The target was a CIA30 family protein from Longimonas.

Target sequence: MIMPLLSDASTLGPWTCVNDGVMGGQSTSRVMRRPDDGVLQFAGAVSLANNGGFASTKARCSVDLSGQTGIMLRLQGPPCRYRLTLRTEPGGRISYRVPFWATPQPATHYLPFAQLRPMRRGQPRPDAPPFAAASICEIGFLIGDKQAGDFVLHVHRIQAYAAL

Starting nanobody, numbered sequentially along the chain: QVQLVETGGGLVQPGGSLRLSCAASGFTFSKAGMGWARQVPGKGLEWVSYIFSSGSQPYQDSVKGRFTISRDNAKSTVYLQMNSLKPEDTAVYYCATYYRDSSTGPITLSWGQGTQVTVSS

Predicted complex (target, then binder):
Amino acid sequence: MIMPLLSDASTLGPWTCVNDGVMGGQSTSRVMRRPDDGVLQFAGAVSLANNGGFASTKARCSVDLSGQTGIMLRLQGPPCRYRLTLRTEPGGRISYRVPFWATPQPATHYLPFAQLRPMRRGQPRPDAPPFAAASICEIGFLIGDKQAGDFVLHVHRIQAYAAL
Amino acid sequence: QVQLVETGGGLVQPGGSLRLSCAASGFTFSKAGMGWARQVPGKGLEWVSYIFSSGSQPYQDSVKGRFTISRDNAKSTVYLQMNSLKPEDTAVYYCATYYRDSSTGPITLSWGQGTQVTVSS
């Protein structure tokens, strides 16, 4: 069962990019919402220079997804591994992440909350609190995993879903 | 005007080979990613392979080891060498690009018109 949650991003704040430049890296990205169809474009180039290697984008929110199984994404892009990122504490240090593989044709991805893994600065933190779907305050996308070069991700829909 | 023109399709016996070409114009080819997708009868559109401007070359699992994507930036052309062809490879093959018109503009996906590949005895 799929329940619409974020059909036009009215519940999400503005999207911003955070890249490895905060650590001296040289990766770039930009994010925009296309005015005609609301598709979110996250695009840029990953550079491994200066011990960098990531680009990310995120939006603030305040959503309670208690009772849901996970996030459904409809998206497309050149084949790259991305991570969905969620946070539950404003300004907190822990992000909860799950990988997915984009494809050039549009495809639907079901990403269960149970597959989220807590991370800080790209390092696993298995001692972090369990993911709490009641208090989601940030949603985002990250590309890293030593995938140097150009990338683009077109996100058509972001929704919550519940398994039957 | 972005243009992508595929050539090299045709009829081939199982186990045979074909080489597809896609001539591109209207954008800075060397900075764009190029790829191939196919419209398989009854299965919809699926990606085959992609080549990034950096040279990375991912493949769909069903074609790994049989298909090779390559590019020639001087000729603004991407290629798909298809070996050990199977009846399941029968499809219309489309060239695609993710390209940008300006350094600050949106990235756009464009498709070619397609070329038929038929693998049959």
């Amino acid at each position: 069962m799929i329940m619409p949650l974020l059909s036009d991003a009215s519940t999400l704040g503005p999207w911003t990019c955070v890249n490895d430049g905060v650590m001296g890296g040289q990766s770039t990205s930009r994010v925009m919402r296309r005015p005609d169809d609301g598709v979110l474009q996250f695009a840029g180039a990953v550079s491994l220079a200066n011990n960098g290697g990531f680009a990310s984008t995120k939006a603030r929110c305040s959503v309670d997804l208690s009772g849901q199984t996970g996030i459904m994404l409809r998206l497309q892009g050149p084949p790259c591994r991305y991570r969905l990122t969620l946070r539950t504490e404003p300004g907190g240090r822990i992000s909860y992440r799950v990988p997915f593989w984009a494809t050039p044709q549009p495809a639907t991805h079901y990403l269960p909350f149970a597959q989220l893994r807590p991370m800080r600065r790209g390092q696993p933190r298995p001692d972090a609190p369990p993911f709490a779907a009641a208090s989601i305050c940030e949603i985002g996308f990250l590309i890293g995993d030593k995938q140097a070069g150009d990338f683009v991700l077109h996100v058509h829909r972001i929704q919550a879903y519940a398994a039957l | 005007q972005v243009q992508l023109v595929e050539t090299g399709g045709g009829l081939v016996q199982p186990g045979g080979s074909l080489r597809l070409s896609c001539a591109a114009s209207g954008f800075t080819f060397s900075k764009a990613g190029m790829g191939w997708a196919r419209q398989v009868p009854g299965k919809g559109l699926e990606w085959v392979s992609y080549i990034f401007s950096s040279g990375s070359q991912p493949y769909q699992d069903s074609v790994k080891g049989r298909f090779t994507i390559s590019r020639d930036n001087a000729k603004s052309t991407v290629y798909l060498q298809m070996n050990s062809l199977k009846p399941e490879d029968t499809a219309v093959y489309y060239c695609a690009t993710y390209y940008r018109d300006s350094s600050t503009g949106p990235i756009t996906l464009s498709w070619g018109q397609g070329t038929q590949v038929t693998v049959s005895s």

All structures were computed, and every change in binding reflects how a structure prediction rated that variant's interface, with nothing measured.

The first mutant changed Ile107 to Arg and Leu109 to Ile in the nanobody's CDR3, and was predicted to impair binding. One mutation put a long, positively charged side chain in place of a hydrophobic one, while the other only moved a branch point. Neither this mutant nor the starting design could be placed reliably on the target, so contacts could not explain the difference. The starting design remained the current lead.

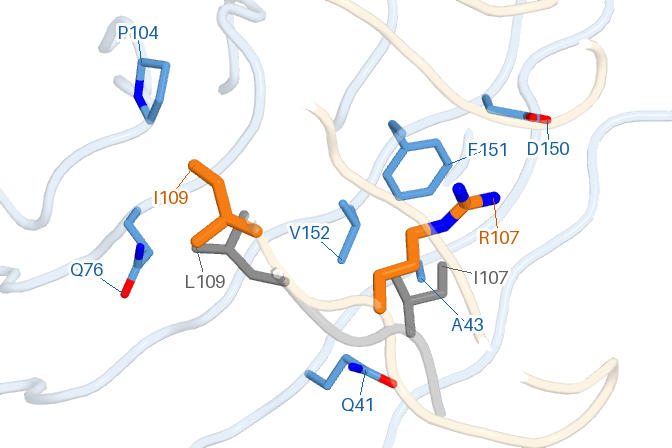
Ile107 to Arg and Leu109 to Ile near target Gln41, Gln76, Pro104 and Val152, with old side chains in gray, new ones in orange and target residues in blue. Dashes in these pictures mark polar contacts in a single prediction; some don't hold up in repeat predictions, and the text doesn't count them.

Changing Tyr50 to Phe and Ser54 to Leu in CDR2 gave what was expected to be a weaker binder. Both mutations removed a hydroxyl and made the region more hydrophobic. The binding mode stayed uncertain, with no sign that the added nonpolar surface had found a partner, and the pair was dropped.

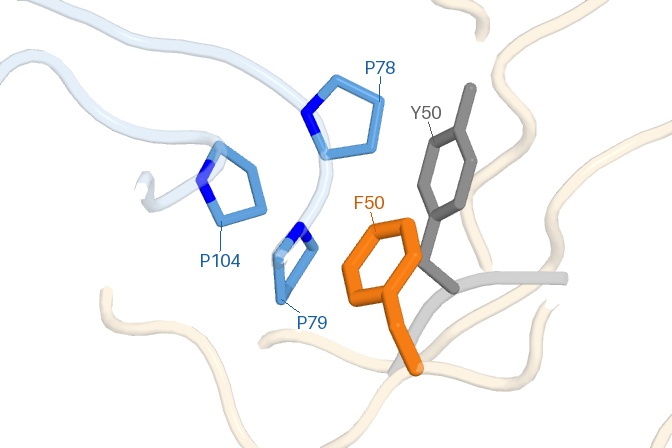
Tyr50 to Phe, shown with target Pro78, Pro79 and Pro104.

Ser54 to Tyr in CDR2, combined with Arg100 to Lys in CDR3, was also predicted to impair binding. The mutant gained a large aromatic ring at one position and kept a positive charge at the other. Without a dependable model of the complex, the loss could not be traced to either mutation.

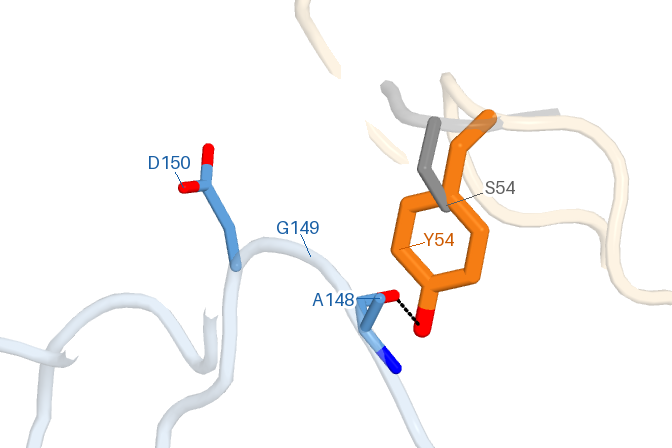
Ser54 to Tyr beside target Ala148, Gly149 and Asp150.

The next mutant carried Tyr50 to Asn and Phe52 to Met, and the prediction was for weaker binding. CDR2 gave up its aromatic rings at these positions for a small amide and a flexible thioether. Rings offer broad, rigid surfaces for packing, but the placement was too doubtful to show whether that mattered here.

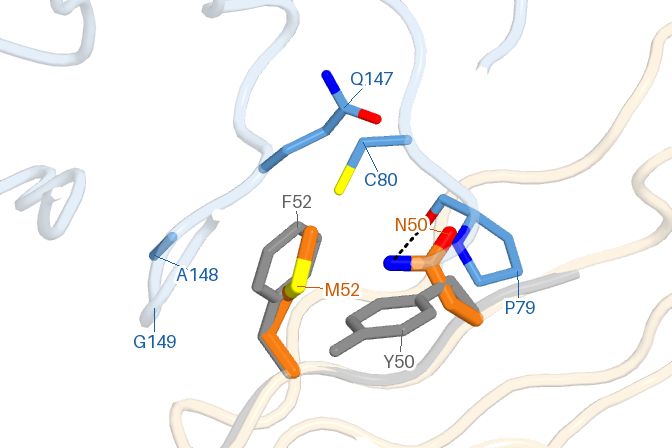
Tyr50 to Asn and Phe52 to Met near target Pro79, Cys80 and Gln147, with the old binder superimposed on the new pose.

Tyr50 to Lys, made alone, was predicted to impair binding. Lysine is flexible and its charge is costly to bury, so it is a very different side chain from tyrosine. The orientation on the target remained unresolved, and no particular contact could be blamed.

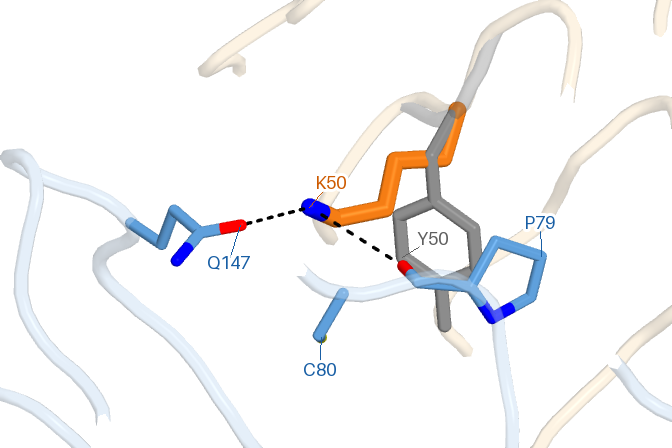
Tyr50 to Lys near target Pro79, Cys80 and Gln147, with the old binder superimposed on the new pose.

With Tyr50 changed to Pro, the nanobody was again expected to be a weaker binder. Proline removes a backbone hydrogen bond donor and restricts the chain, so the cost might have come from the nanobody's own fold as well as from the missing ring. The model was too uncertain to tell.

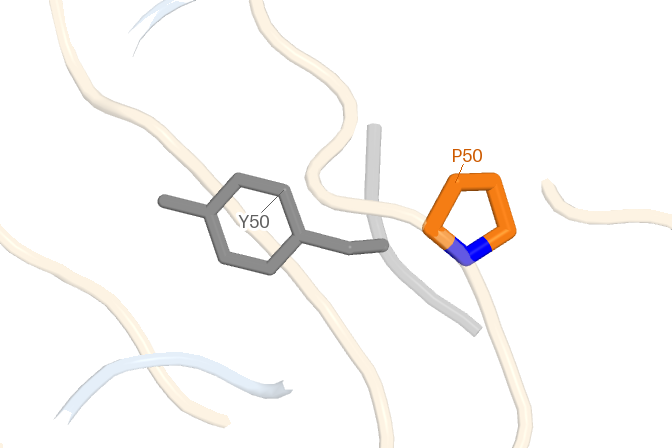
Close-up of Tyr50 to Pro, with no target residue near enough to be drawn.

Phe52 to Asn lowered the predicted binding too. It replaced a hydrophobic ring in CDR2 with a short polar group, and yielded no trustworthy interface from which to read a cause.

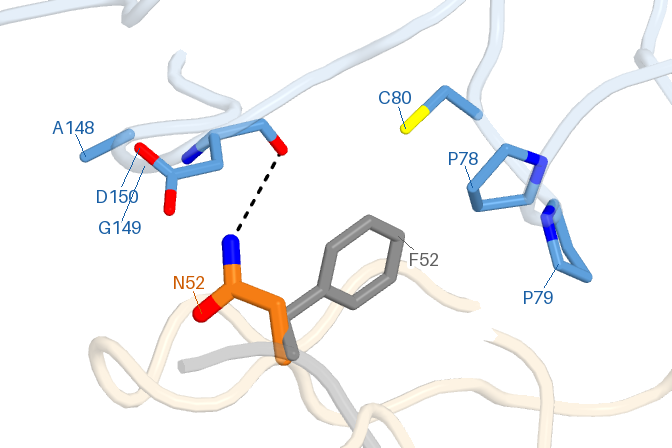
Phe52 to Asn, shown with target Pro78, Pro79, Cys80 and Asp150.

In CDR1, Lys31 to Ile was predicted to impair binding. A positive charge gave way to a branched hydrocarbon, but the nanobody still had no well-defined position on the target, leaving the result unexplained. The starting design was still the current lead.

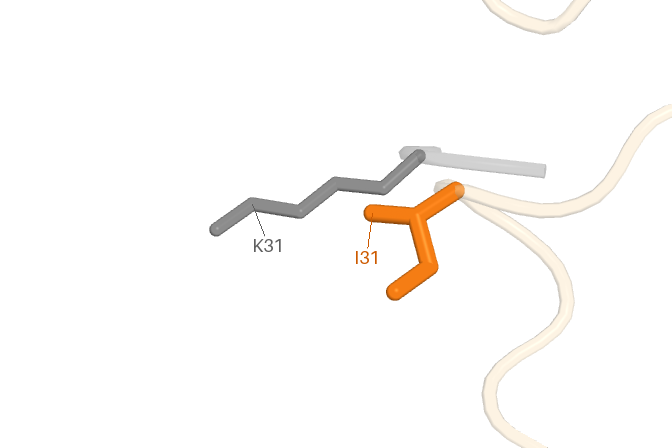
Close-up of Lys31 to Ile, with no target residue within drawing range.

A mutant with Pro58 to Val in CDR2 and Pro106 to Phe in CDR3 was expected to be a much stronger binder. Where the proline-containing design had no reliable placement, this one settled into a defined complex. Val58 rested against Pro79 in a target loop, and Phe106 lay across Met32, Arg34 and Gln41 on the target's strands.

Both contacts made chemical sense. Valine offers a compact nonpolar surface to a proline ring, and a phenyl ring can cover methionine along with the hydrocarbon portions of arginine and glutamine. Removing the prolines may also have let the backbone adopt a better shape. Because the mutations arrived together, neither could be given the credit alone. Both were carried forward in the new current lead.

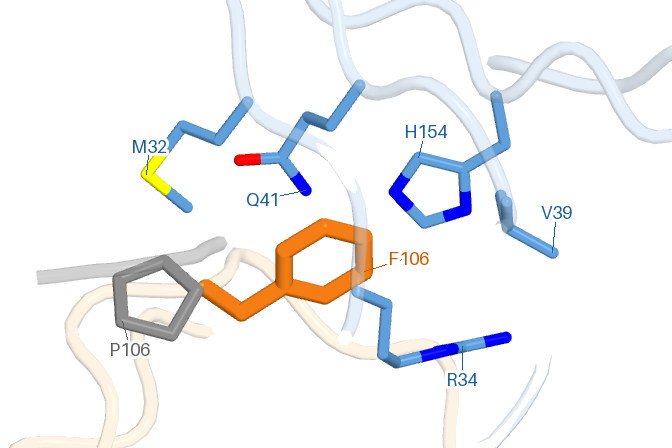
Pro106 to Phe among target Met32, Arg34, Val39, Gln41 and His154.

On that background, Leu109 to Glu in CDR3 was predicted to improve binding greatly. The leucine had only grazed target Gln76 and Pro104, whereas the glutamate formed a hydrogen bond with Gln76. This suggested that the position faced a polar part of the target, where a carboxylate was more useful than a loosely fitted hydrophobic group.

The rest of the interface shifted as well. The nanobody's Tyr98 gained a hydrogen bond to Gln76, Phe106 extended its contact to Arg33, and framework Trp111 came against Pro104. In exchange, the nanobody's Trp47 lost contact with Gln105 and its Ser53 lost a hydrogen bond to Asp150. The gain therefore probably reflected better overall seating as well as the glutamate's own bond. This mutant became the current lead.

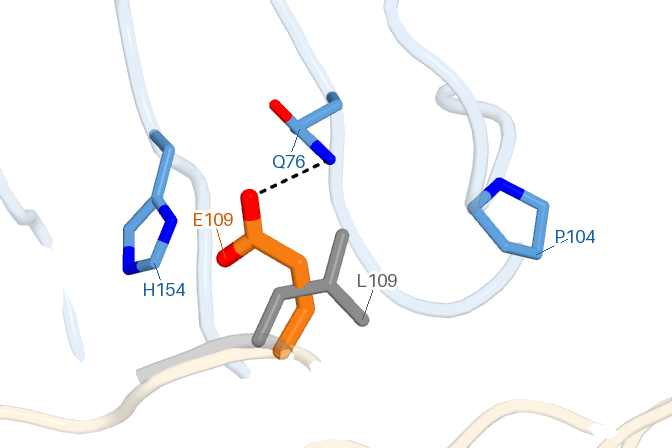
Leu109 to Glu next to target Gln76, Pro104 and His154.

Tyr98 to His, also in CDR3, gave a mutant expected to be a weaker binder. The tyrosine had nestled among target Gly77, Pro78, Pro104, Val152 and His154, with hydrogen bonds to Gln76 and to the backbone of Gly77 and Pro104. Histidine still touched Pro78, Pro104 and Val152, but lost the hydrogen bonds and the packing against Gly77 and His154.

Elsewhere, the backbone of the nanobody's Trp47 gained a hydrogen bond to Gln105 and Tyr50 reached Pro104, which evidently did not compensate. The smaller, more polar ring seemed to fill the site less well, and Tyr98 was retained.

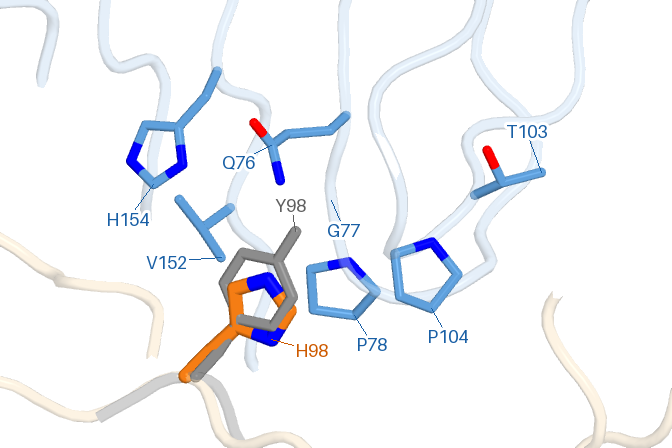
Tyr98 to His, surrounded by target Gln76, Gly77, Pro78, Pro104, Val152 and His154.

Tyr98 to Phe was predicted to improve binding. Phenylalanine gave up the tyrosine's hydrogen bonds, but preserved its packing against target Gly77, Pro78, Pro104, Val152 and His154 and also lay against Gln76. Taken with the histidine mutant, this implied that the site valued a six-membered aromatic ring more than polar bonding. A buried hydroxyl must shed its water and find good geometry, and here its bonds may not have repaid that cost. Phe98 joined Val58, Phe106 and Glu109 in the current lead.

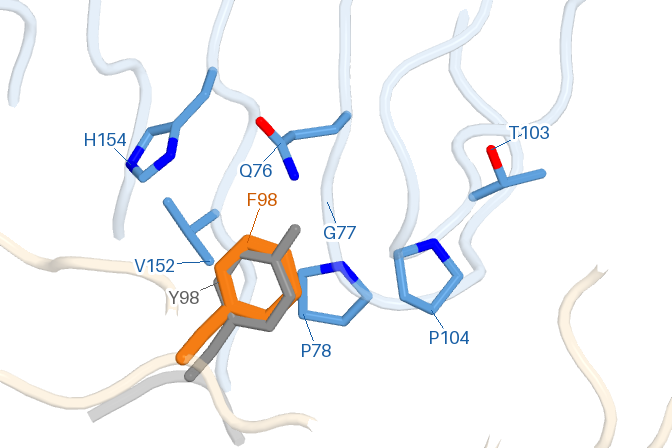
Tyr98 to Phe, surrounded by target Gln76, Gly77, Pro78, Pro104, Val152 and His154.

Replacing Phe106 with Asp was predicted to impair binding severely. In the current lead, the ring spread over target Met32, Arg33, Arg34 and Pro35, while aspartate made only glancing contact with Met32, Arg34 and Gln41. An acid might look like a natural partner for a stretch containing arginines, but no salt bridge appeared. The patch seemed to call for a broad nonpolar cover, which a short charged side chain could not supply. Phe106 stayed.

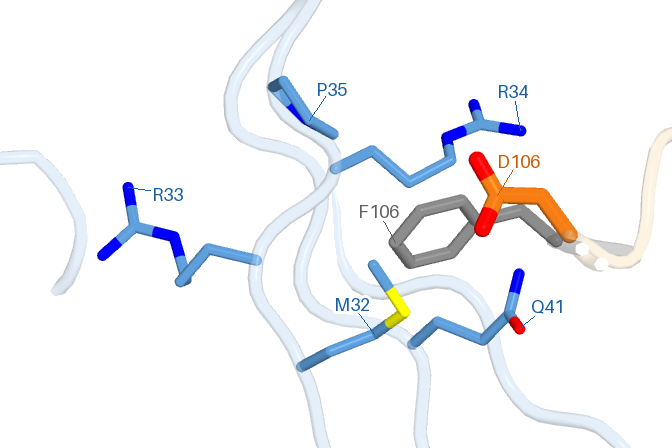
Phe106 to Asp, shown with target Met32, Arg33, Arg34, Pro35 and Gln41.

The mutant with Phe98 changed to Leu was expected to be a far weaker binder. The phenyl ring had connected the target loops at Pro78 and Pro104 with the strand bearing Val152 and His154. With leucine, the complex could no longer be modelled with confidence. Hydrophobicity alone was apparently insufficient, perhaps because a branched chain lacks the reach and flat face of a ring. The mutation was discarded.

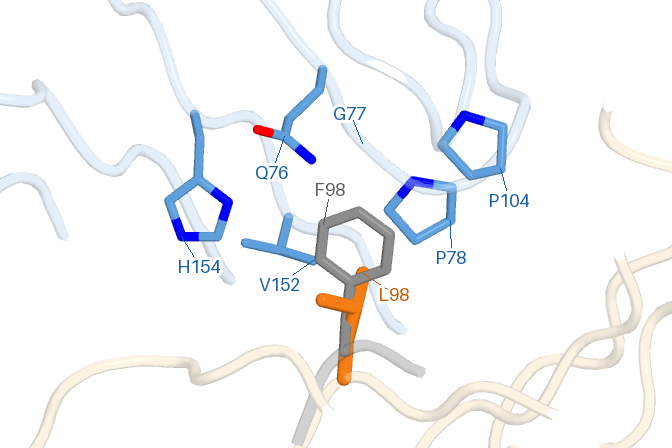
Phe98 to Leu amid target Gln76, Gly77, Pro78, Pro104, Val152 and His154.

Tyr50 to Gly in CDR2 caused a large drop in predicted binding. In the current lead, the tyrosine lay against target Pro78 and Pro79, a favorable arrangement because proline rings stack well on aromatic faces. Glycine removed that surface entirely, and the nanobody lost its defined placement. The missing packing was a likely cause, although extra backbone flexibility could have contributed. Tyr50 was kept.

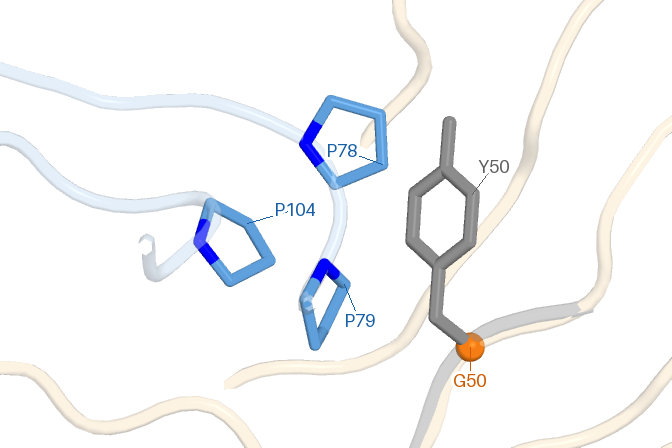
Tyr50 to Gly near target Pro78, Pro79 and Pro104, with the mutant overlaid on the earlier design's pose.

Tyr50 to Met together with Ile107 to Thr was predicted to impair binding sharply. Before the change, Tyr50 covered target Pro78 and Pro79, and Ile107 fitted against Gln41 and Val152 while its backbone formed hydrogen bonds with Arg34, Gln41 and His154. The mutant had no reliable binding mode.

Methionine lacks a flat face to present to the prolines. Threonine could in principle keep the backbone bonds, but offers less nonpolar surface to hold them in position. Either mutation, or both, could have been responsible, and neither was adopted.

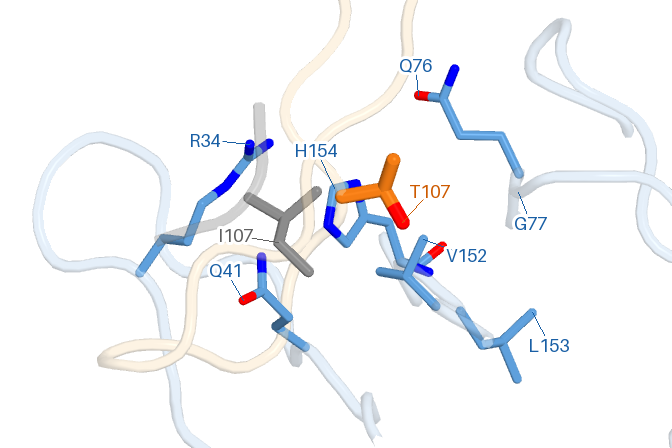
Ile107 to Thr near target Arg34, Gln41, Val152 and His154, with the mutant overlaid on the earlier design's pose.

Phe98 to Ile produced what was expected to be a much weaker binder. Isoleucine retained contact with target Gly77 and Pro78 but no longer reached Gln76, Pro104, Val152 or His154. The nanobody's Ile107 picked up contact with His154, without making up the loss. As with leucine, an aliphatic side chain seemed unable to span the site the way the ring did, and the current lead was unchanged.

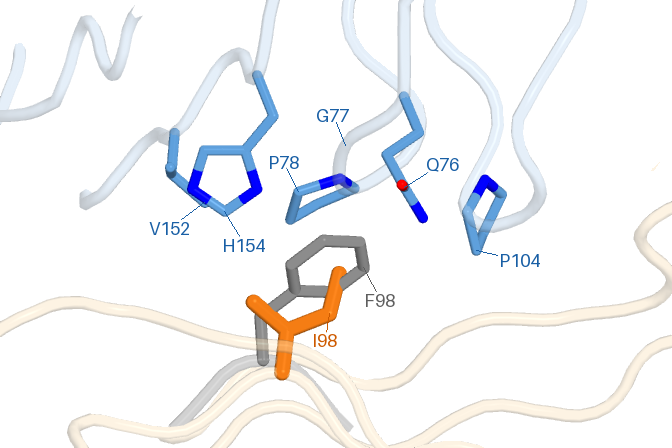
Phe98 to Ile amid target Gln76, Gly77, Pro78, Pro104, Val152 and His154.

Combining Phe98 to Tyr with Phe106 to Asp was predicted to impair binding heavily. The phenylalanines had occupied the site around target Pro78 and Val152 and the patch from Met32 to Pro35, and without them the placement became uncertain. Tyr98 had supported a defined complex earlier, whereas Asp106 alone had been very damaging in the predictions, so the aspartate probably accounted for most of the loss. Both mutations were rejected.

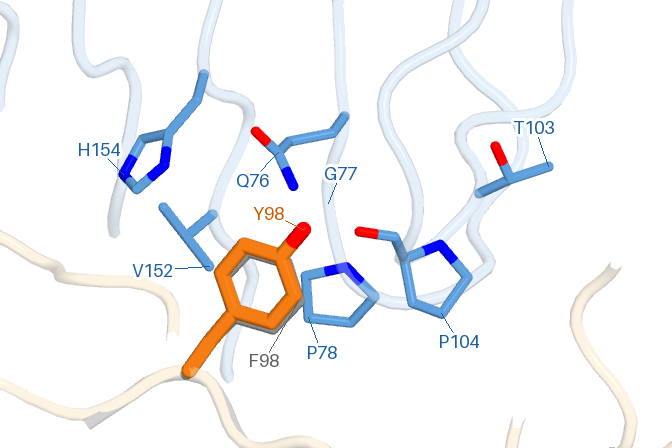
Phe98 to Tyr near target Gln76, Gly77, Pro78, Pro104 and His154, with the mutant overlaid on the earlier design's pose.

The best design overall carried Pro58 to Val, Tyr98 to Phe, Pro106 to Phe and Leu109 to Glu. It was expected to be a far stronger binder than the starting nanobody, and its interface was modelled with confidence.

Final sequence: QVQLVETGGGLVQPGGSLRLSCAASGFTFSKAGMGWARQVPGKGLEWVSYIFSSGSQVYQDSVKGRFTISRDNAKSTVYLQMNSLKPEDTAVYYCATFYRDSSTGFITESWGQGTQVTVSS

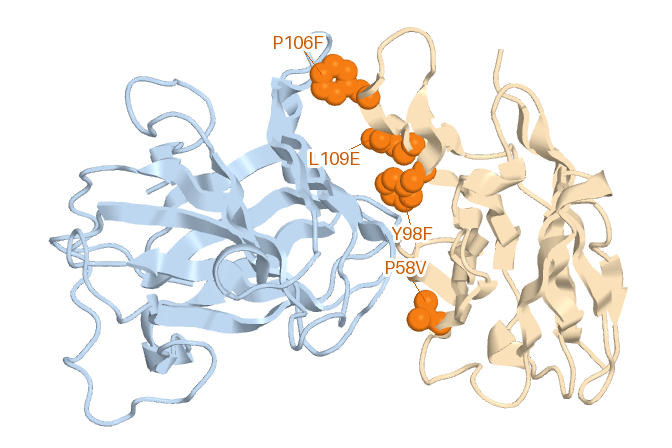
The whole final complex, with the target in pale blue, the nanobody in pale orange and the side chains that differ from the start as orange spheres.

Against this target, the predictions favored aromatic rings on a proline-rich surface and the neighboring strands. Position 98 did best with phenylalanine, set between target Pro78, Pro104, Val152 and His154, with tyrosine the nearest alternative. Position 106 favored a broad nonpolar ring over Met32 to Pro35, and position 50 favored keeping its tyrosine against Pro78 and Pro79. The nanobody's Phe52 and Val58 extended the coverage of that loop, while framework Leu45, Trp47 and Trp111 met the loop from Thr103 to Gln105, although their individual contributions in this complex were not tested.

The favored polar contacts came from CDR3. Ile107 combined nonpolar packing with backbone hydrogen bonds to target Arg34, Gln41 and His154. Position 109 suited an acid: in the final model, Glu109 formed a salt bridge with Arg34, made a hydrogen bond to His154 and rested against Gln76. The nanobody's Arg100 remained close to target Arg30, a possible repulsion whose cost was unknown. The predictions argued against histidine or aliphatic side chains at 98, against stripping the ring from 50, and against aspartate at 106 despite the arginines nearby.